Interviewer: The binder, a 93-residue minibinder, covers a largely helical, hydrophobic surface on a DUF5405 domain-containing protein.

The target sequence is: MSIHIEINNQYVITSDRYQFILQEKKTATSGKNEGKEWLDVVGYYPTIPKLISGLVLHDLLTSDLTGFAALEARIERMGKQCLDAFK

The starting binder is: DEEKEELRRKFEEKIELMRELVENNPELEGLDVDEFVEEFKEVFEKYIENPDDDSYVELMLSMFRILARMAKKYGVSIRALLRLFERIFIVLS

Structure prediction before any mutation:
Amino acid sequence: MSIHIEINNQYVITSDRYQFILQEKKTATSGKNEGKEWLDVVGYYPTIPKLISGLVLHDLLTSDLTGFAALEARIERMGKQCLDAFK
Amino acid sequence: DEEKEELRRKFEEKIELMRELVENNPELEGLDVDEFVEEFKEVFEKYIENPDDDSYVELMLSMFRILARMAKKYGVSIRALLRLFERIFIVLS
């Protein structure tokens, strides 16, 4: 049985017979393909808890955050969204 | 018990790697490595008491909070701390 979980309309989590797969939704922002969506693989993880750690890390590293208040808020929001998604 | 002692050994290895990586990273100059390490030890021991999936997510969040707090307190790069975290807990785990 495979899983399919979306988080914050930004991330898709699936599985194969070996591991869990974290993907990030991308959207073209210019050119003839503007608005087209696709999924980029962020990483492969042996467990859901490790995938969640990788997801939050990736999100923080790639977000355009200004200031510590924004950083702290992002950590709390992503943590809550991840906890809620796997309930 | 034996599972908890194995977790302790793994976390102690991560603590030692953490010290080494902080001490060898110029971007983290000024960070009090002893304070940094002790913050992590505290949350690791809490997790070891009840090591389940929900507690692991809470451990992960606690670790990111430590990184944010240390970046704020010592004026060191949050990106450098996040990359150190990635190396220790994502790549080498």
């Amino acid at each position: 049985m495979s899983i399919h979980i979306e988080i914050n309309n930004q991330y898709v989590i699936t599985s194969d017979r070996y591991q869990f797969i974290l993907q990030e939704k991308k959207t073209a922002t210019s050119g003839k393909n503007e608005g087209k969506e696709w999924l980029d693989v962020v990483g492969y993880y042996p467990t859901i808890p490790k995938l969640i750690s990788g997801l939050v890390l990736h999100d923080l590293l790639t977000s355009d955050l200004t200031g510590f208040a924004a950083l702290e808020a992002r950590i709390e929001r992503m943590g809550k969204q991840c906890l809620d998604a796997f309930k | 018990d034996e599972e908890k002692e194995e977790l302790r050994r793994k976390f102690e290895e991560k603590i030692e790697l953490m010290r080494e990586l902080v001490e060898n990273n110029p971007e983290l100059e000024g960070l009090d490595v002893d304070e940094f390490v002790e913050e992590f030890k505290e949350v690791f021991e809490k997790y070891i008491e009840n090591p389940d999936d929900d507690s692991y997510v809470e451990l992960m969040l606690s670790m990111f909070r430590i990184l944010a707090r240390m970046a704020k307190k010592y004026g060191v790069s949050i990106r450098a701390l996040l990359r150190l975290f990635e190396r220790i807990f994502i790549v080498l785990s």

How do they meet?

Designer: The binder's third and fourth helices lie across a patch that includes target Pro49, Leu57, Phe68 and Ile75. All structures and outcomes here are computed predictions, untested by experiment. Each candidate mutates the parent sequence, meaning the best binder so far, and is compared with it.

Interviewer: What happens with D53L, Y56M and E86Y?

Designer: Binder Asp53 and Tyr56 rest on target Pro49, and Glu86 on target Leu57. Predicted affinity falls. The replacements keep those partners and Leu53 adds target Ile48, but binder Met60 leaves target Ile52 and Val56. No single mutation can be blamed.

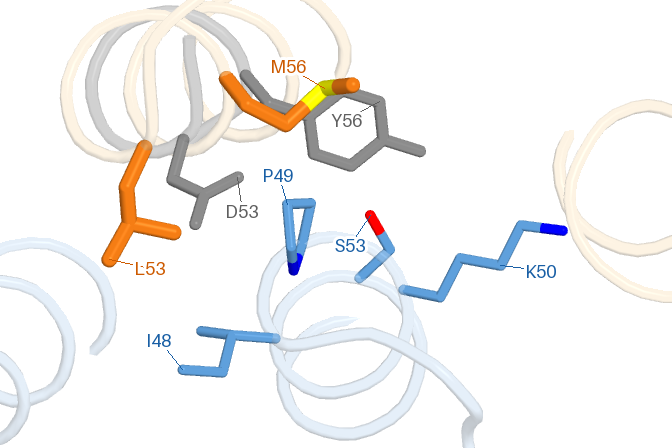
Y56M and D53L near target Ile48 and Pro49, with old side chains gray, new ones orange and target residues blue. The close-ups each come from a single predicted structure, whose polar contacts are dashed; only those that persist from model to model count as bonds in the text.

Interviewer: And Y56F, L82I and R83W?

Designer: Binder Tyr56 meets target Pro49, Leu82 nestles against target Leu57, Leu60 and Leu61, and Arg83 grazes that same Leu61. The predicted effect is strongly negative. No reliable binding arrangement emerges, so the cause stays open.

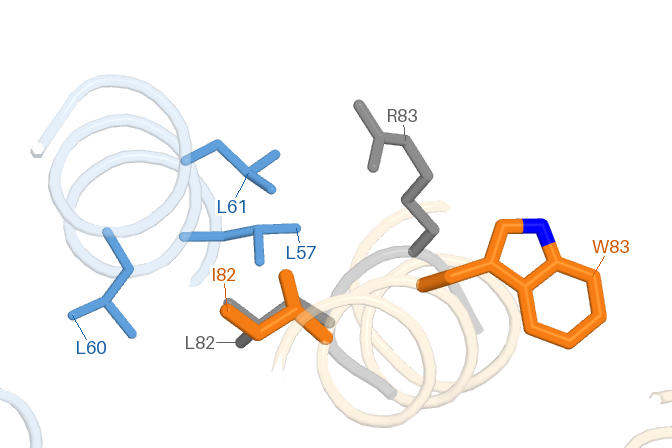
L82I and R83W beside target Leu57, Leu60 and Leu61.

Interviewer: What about L61F, A71L and L82M?

Designer: Binder Leu61 lies against target Gly79, Ala71 against target Phe68, and Leu82 against the target's leucine cluster. Predicted affinity drops sharply. The binder's placement becomes uncertain; larger side chains at 61 and 71 may crowd the interface.

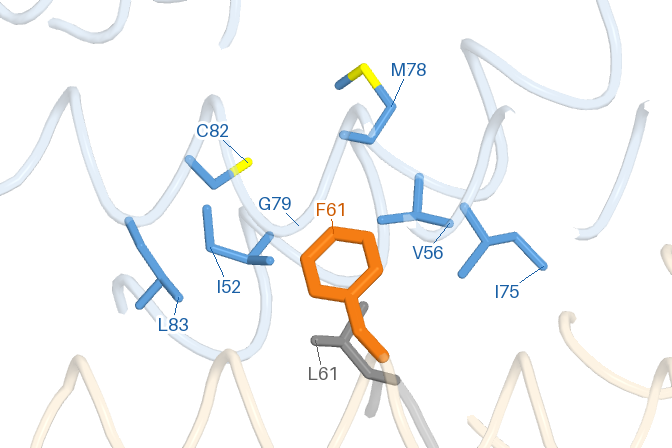
L61F near target Val56, Ile75 and Gly79.

Interviewer: What does Y56F do alone?

Designer: It removes the hydroxyl from the binder ring touching target Pro49. Predicted affinity is lower. Phenylalanine still touches that proline, so the contacts don't explain the result.

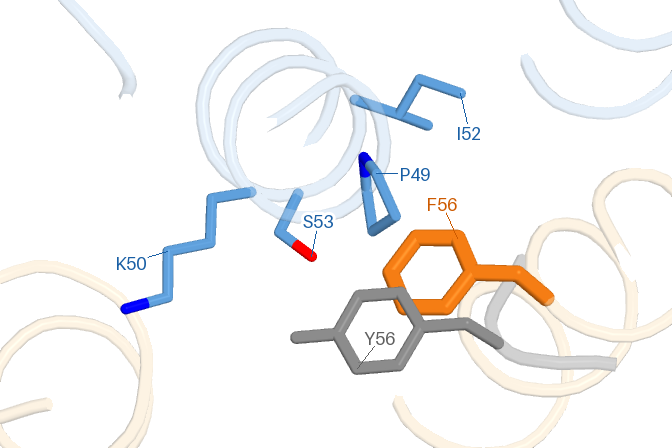
Y56F beside target Pro49 and Lys50.

Interviewer: How about F64P, K72F and R79L?

Designer: Binder Phe64 sits among target Val56, Leu57, Leu60 and Ile75. Lys72 leans on target Phe68, and Arg79 hydrogen-bonds to the target backbone at Leu61 and Ser63. The modelled interface deteriorates severely, leaving no dependable arrangement. Proline can disrupt a helix and a leucine side chain cannot hydrogen-bond, so either could contribute.

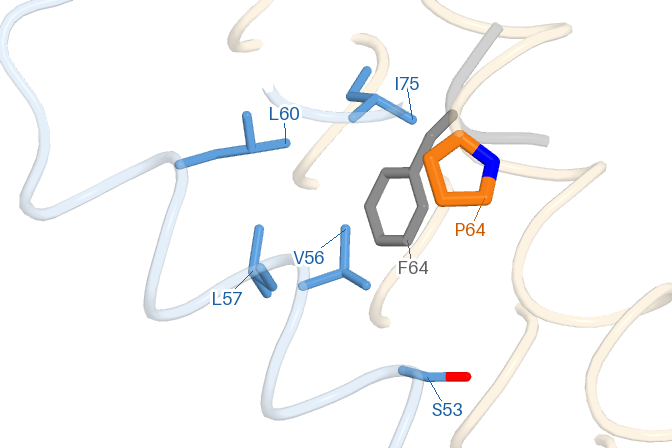
F64P near target Val56, Leu57, Leu60 and Ile75.

Interviewer: And R79F by itself?

Designer: This replaces the binder arginine bonded to the backbone of target Leu61 and Ser63. Predicted affinity falls. The ring touches target Leu61 but makes neither bond, suggesting that this site prefers a hydrogen-bond donor.

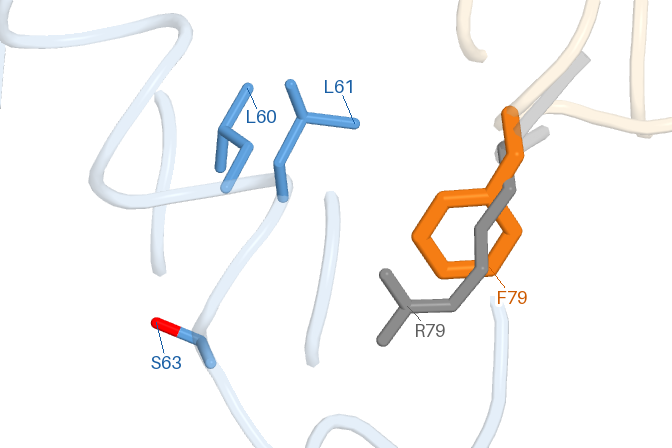
R79F beside target Leu61 and Ser63.

Interviewer: What does F64W do?

Designer: It enlarges the binder ring lying among target Val56, Leu57, Leu60 and Ile75. The predicted effect is negative. Tryptophan loses target Leu60, binder Ala68 loses target Leu71, and binder Ile78 gains target Gly67 and Phe68. The extra bulk probably shifts the helices.

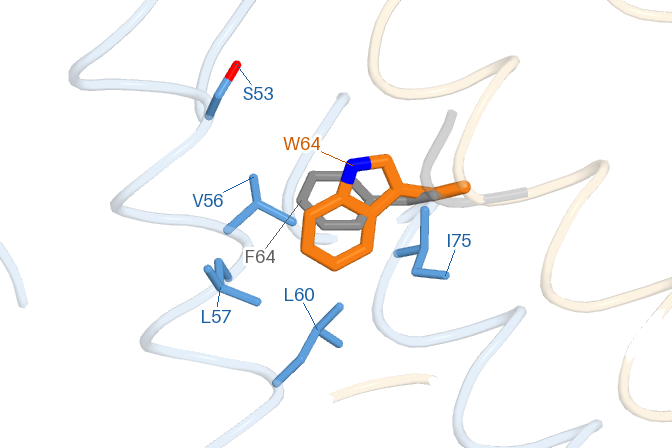
F64W among target Val56, Leu57, Leu60 and Ile75.

Interviewer: And A68Q?

Designer: Binder Ala68 touches target Leu71. With glutamine, predicted affinity is much lower, and the model cannot place the binder with confidence. A polar amide may be costly to bury on this oily patch.

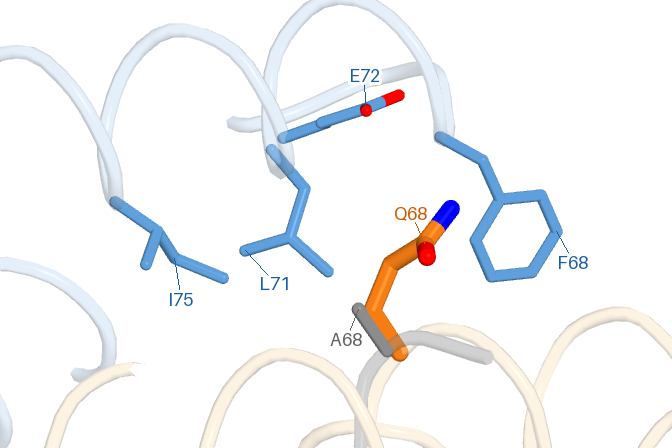
A68Q near target Phe68, Leu71 and Ile75.

Interviewer: What about reversing a charge with E86R?

Designer: Binder Glu86 lies along target Leu57. Predicted affinity is essentially unchanged, so the parent sequence stays. Arginine keeps that contact, although binder Met60 and Ile90 shed some of theirs. The side chain's carbon stem may matter more than its charge.

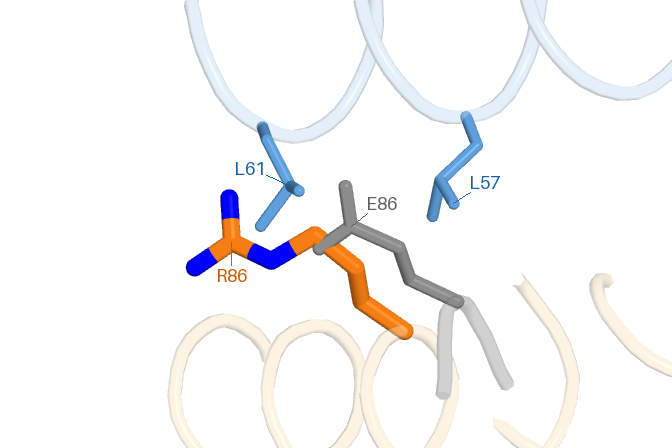
E86R beside target Leu57 and Leu61.

Interviewer: How do R65K, K72I and R83D fare?

Designer: Binder Arg65 forms a salt bridge with target Glu76, Lys72 touches target Phe68, and Arg83 brushes target Leu61. The modelled interface deteriorates greatly. Yet Lys65 keeps the bridge and adds target Glu72 and Ile75, while Ile72 and Asp83 keep the old contacts. Binder Met60 and Ala68 lose packing, but the size of the drop is unexplained.

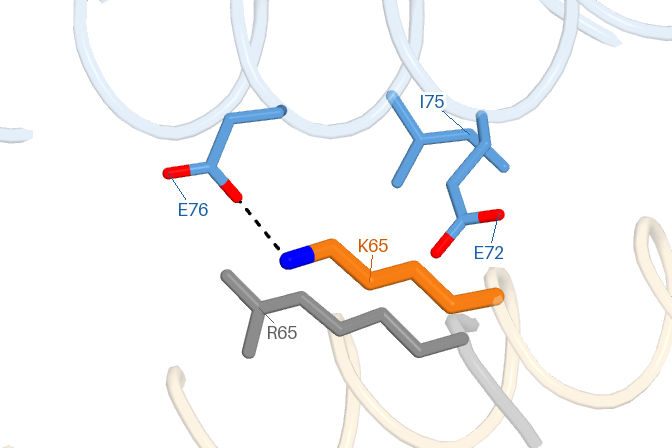
R65K near target Glu72, Ile75 and Glu76.

Interviewer: What does A71M do?

Designer: Binder Ala71 sits against target Phe68. Predicted affinity falls steeply. Methionine still touches the ring, but binder Arg79 loses its bond to the backbone of target Leu61, and binder Phe89 replaces Ile90 against target Ser53. The longer side chain may push the binder out of position.

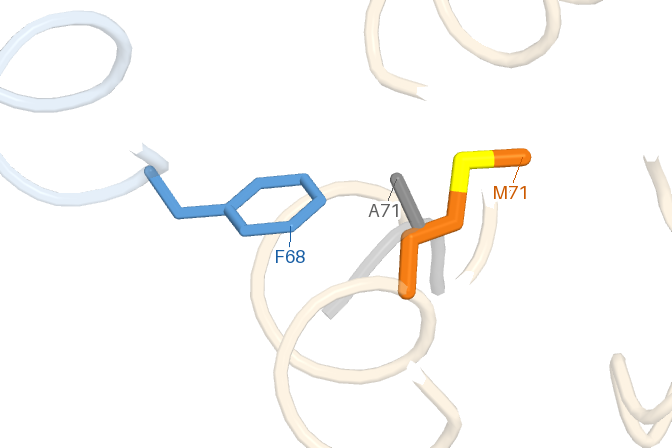
A71M beside target Phe68.

Interviewer: And D53G, M60A and F85R?

Designer: Binder Asp53 touches target Pro49, Met60 covers target Ile52, Ser53 and Val56, and Phe85 meets target Leu57. The predicted effect is heavily negative, with no trustworthy complex. Removing hydrophobic surface and putting charge beside a leucine are plausible causes, though inseparable here.

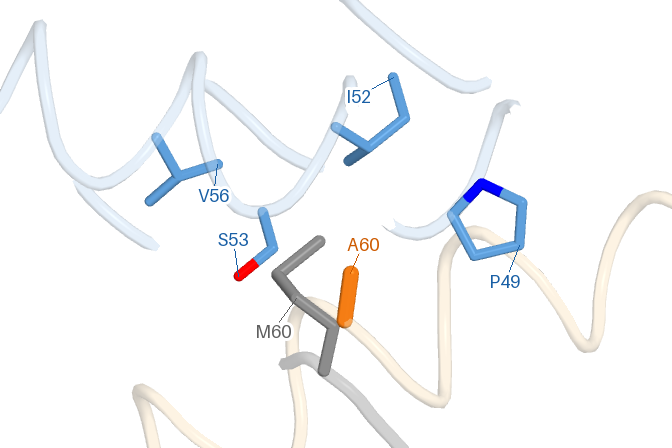
M60A near target Ile52, Ser53 and Val56.

Interviewer: What about Y56V?

Designer: It shrinks the binder residue resting on target Pro49. Predicted affinity holds about level, and the mutation is not kept. Valine still reaches the proline, while binder Phe64 takes over target Ser53 from Met60. A ring seems unnecessary here, though why valine is tolerated and phenylalanine less so is unclear.

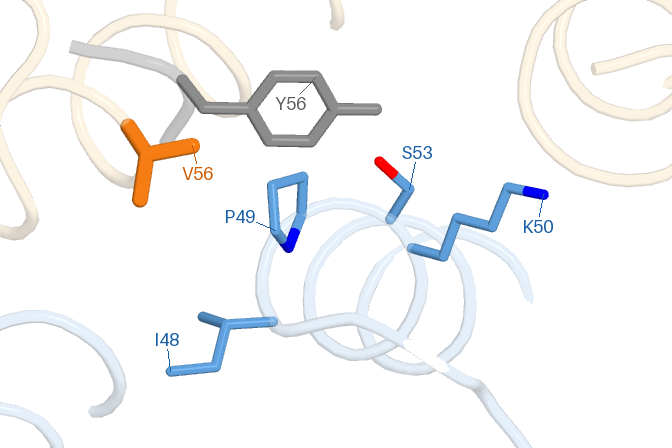
Y56V beside target Pro49 and Ser53.

Interviewer: And R83K?

Designer: Binder Arg83 only skims target Leu61. Predicted affinity rises, and this candidate becomes the parent sequence. Lysine makes no consistent target contact, and binder Met60 loses target Ile52 and Val56, so the contacts don't account for the gain. Similar losses accompany negative and neutral outcomes, making them a poor guide.

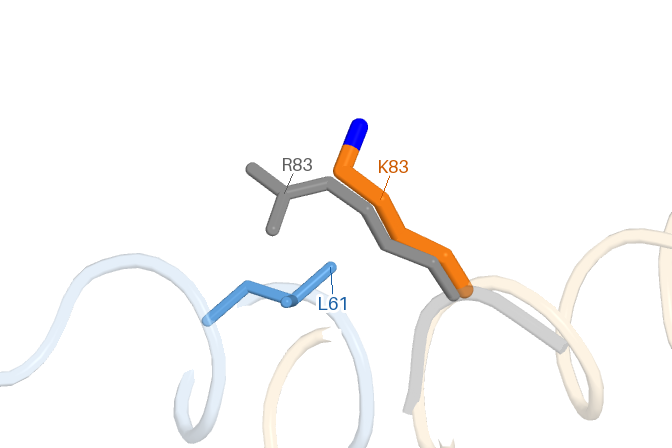
R83K near target Leu61.

Interviewer: What does F64M do?

Designer: Again, binder Phe64 lies against target Val56, Leu57, Leu60 and Ile75. The modelled interface improves, and the mutation joins R83K in the parent sequence. Methionine contacts target Ser53, Val56 and Leu57, and binder Leu61 now reaches target Val56. A slimmer, flexible side chain probably lets the helices settle together, consistent with tryptophan's opposite effect.

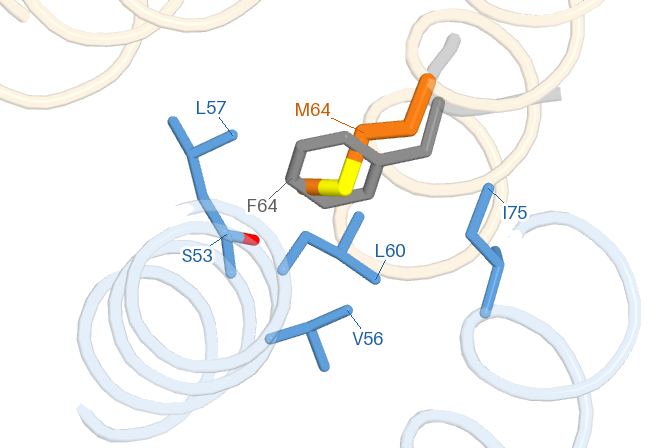
F64M among target Ser53, Val56 and Leu57.

Interviewer: How about A68I, K72R and R87E?

Designer: Binder Ala68 touches target Leu71, Lys72 touches target Phe68, and Arg87 has no lasting target partner. Predicted affinity is higher, so all three enter the parent sequence. Ile68 spans target Phe68, Leu71, Glu72 and Ile75, Arg72 stays on target Phe68, and Glu87 remains free. Binder Leu61, Ala71 and Ile78 lose some contacts. Isoleucine plausibly suits this hydrophobic patch better than glutamine, but its share of the gain is not isolated.

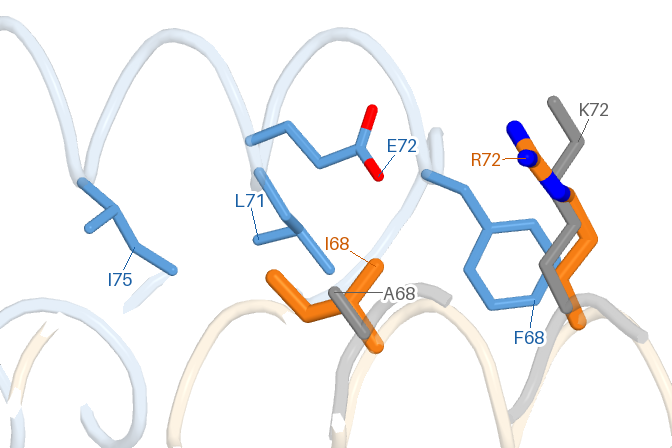
A68I and K72R near target Phe68, Leu71, Glu72 and Ile75.

Interviewer: And D54M, V57L and F85W?

Designer: Binder Asp54 grazes target Leu83, Val57 meets target Pro49, Ile52 and Leu83, and Phe85 rests on target Leu57. Predicted affinity falls a long way. Met54 packs against target Leu83 and Trp85 keeps its partner, but binder Leu57 loses target Pro49, and Met64 loses target Val56. Together, the larger side chains may overfill the interface.

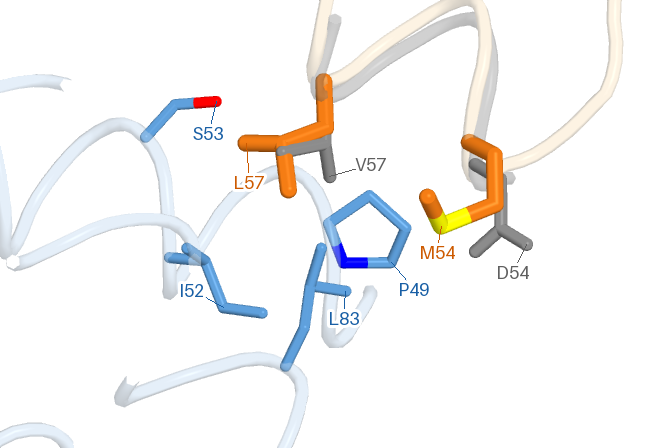
V57L and D54M near target Pro49, Ile52 and Leu83.

Interviewer: What happens with L82W?

Designer: Binder Leu82 fits against target Leu57, Leu60 and Leu61. The predicted effect is negative. Tryptophan keeps those partners and adds target Leu71, but binder Arg79 loses its packing on target Leu65. The large ring may displace its neighbors, offsetting the added contact.

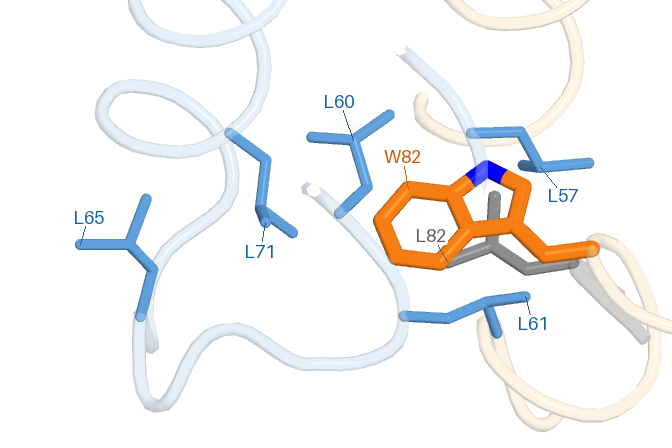
L82W among target Leu57, Leu60, Leu61 and Leu71.

Interviewer: Which design comes out best overall?

Designer: The one carrying F64M, A68I, K72R, R83K and R87E. Its predicted affinity is far higher than the starting binder's, and its interface is modelled with confidence. In this final model, binder Met64 also reaches target Leu60, and Lys83 does touch target Leu61.

Its sequence is: DEEKEELRRKFEEKIELMRELVENNPELEGLDVDEFVEEFKEVFEKYIENPDDDSYVELMLSMMRILIRMARKYGVSIRALLKLFEEIFIVLS

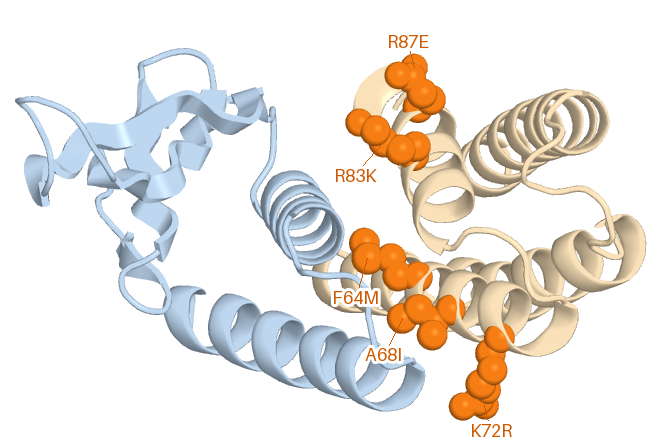
The final complex, with the target pale blue, the binder pale orange and side chains that differ from the start shown as orange spheres.

Interviewer: So what does this target want from a binder?

Designer: The predictions favor a hydrophobic face with carefully sized side chains. On the binder's third helix, that means flexible methionine at 64 against target Val56, Leu57 and Leu60, and probably isoleucine at 68 against target Phe68, Leu71 and Ile75. Position 71 does better small, and Val57 stays against target Ile52 and Leu83.

On the fourth helix, they favor leucine at 82 against the target's leucine cluster, a donor such as arginine at 79 for the backbone of target Leu61, and lysine over arginine at 83. Binder position 86 accepts either glutamate or arginine, and 56 either tyrosine or valine.

They disfavor tryptophan at binder positions 64 and 82, glutamine at 68, methionine at 71, and phenylalanine at 56 or 79. Extra bulk, even when it adds contacts, often lowers predicted affinity.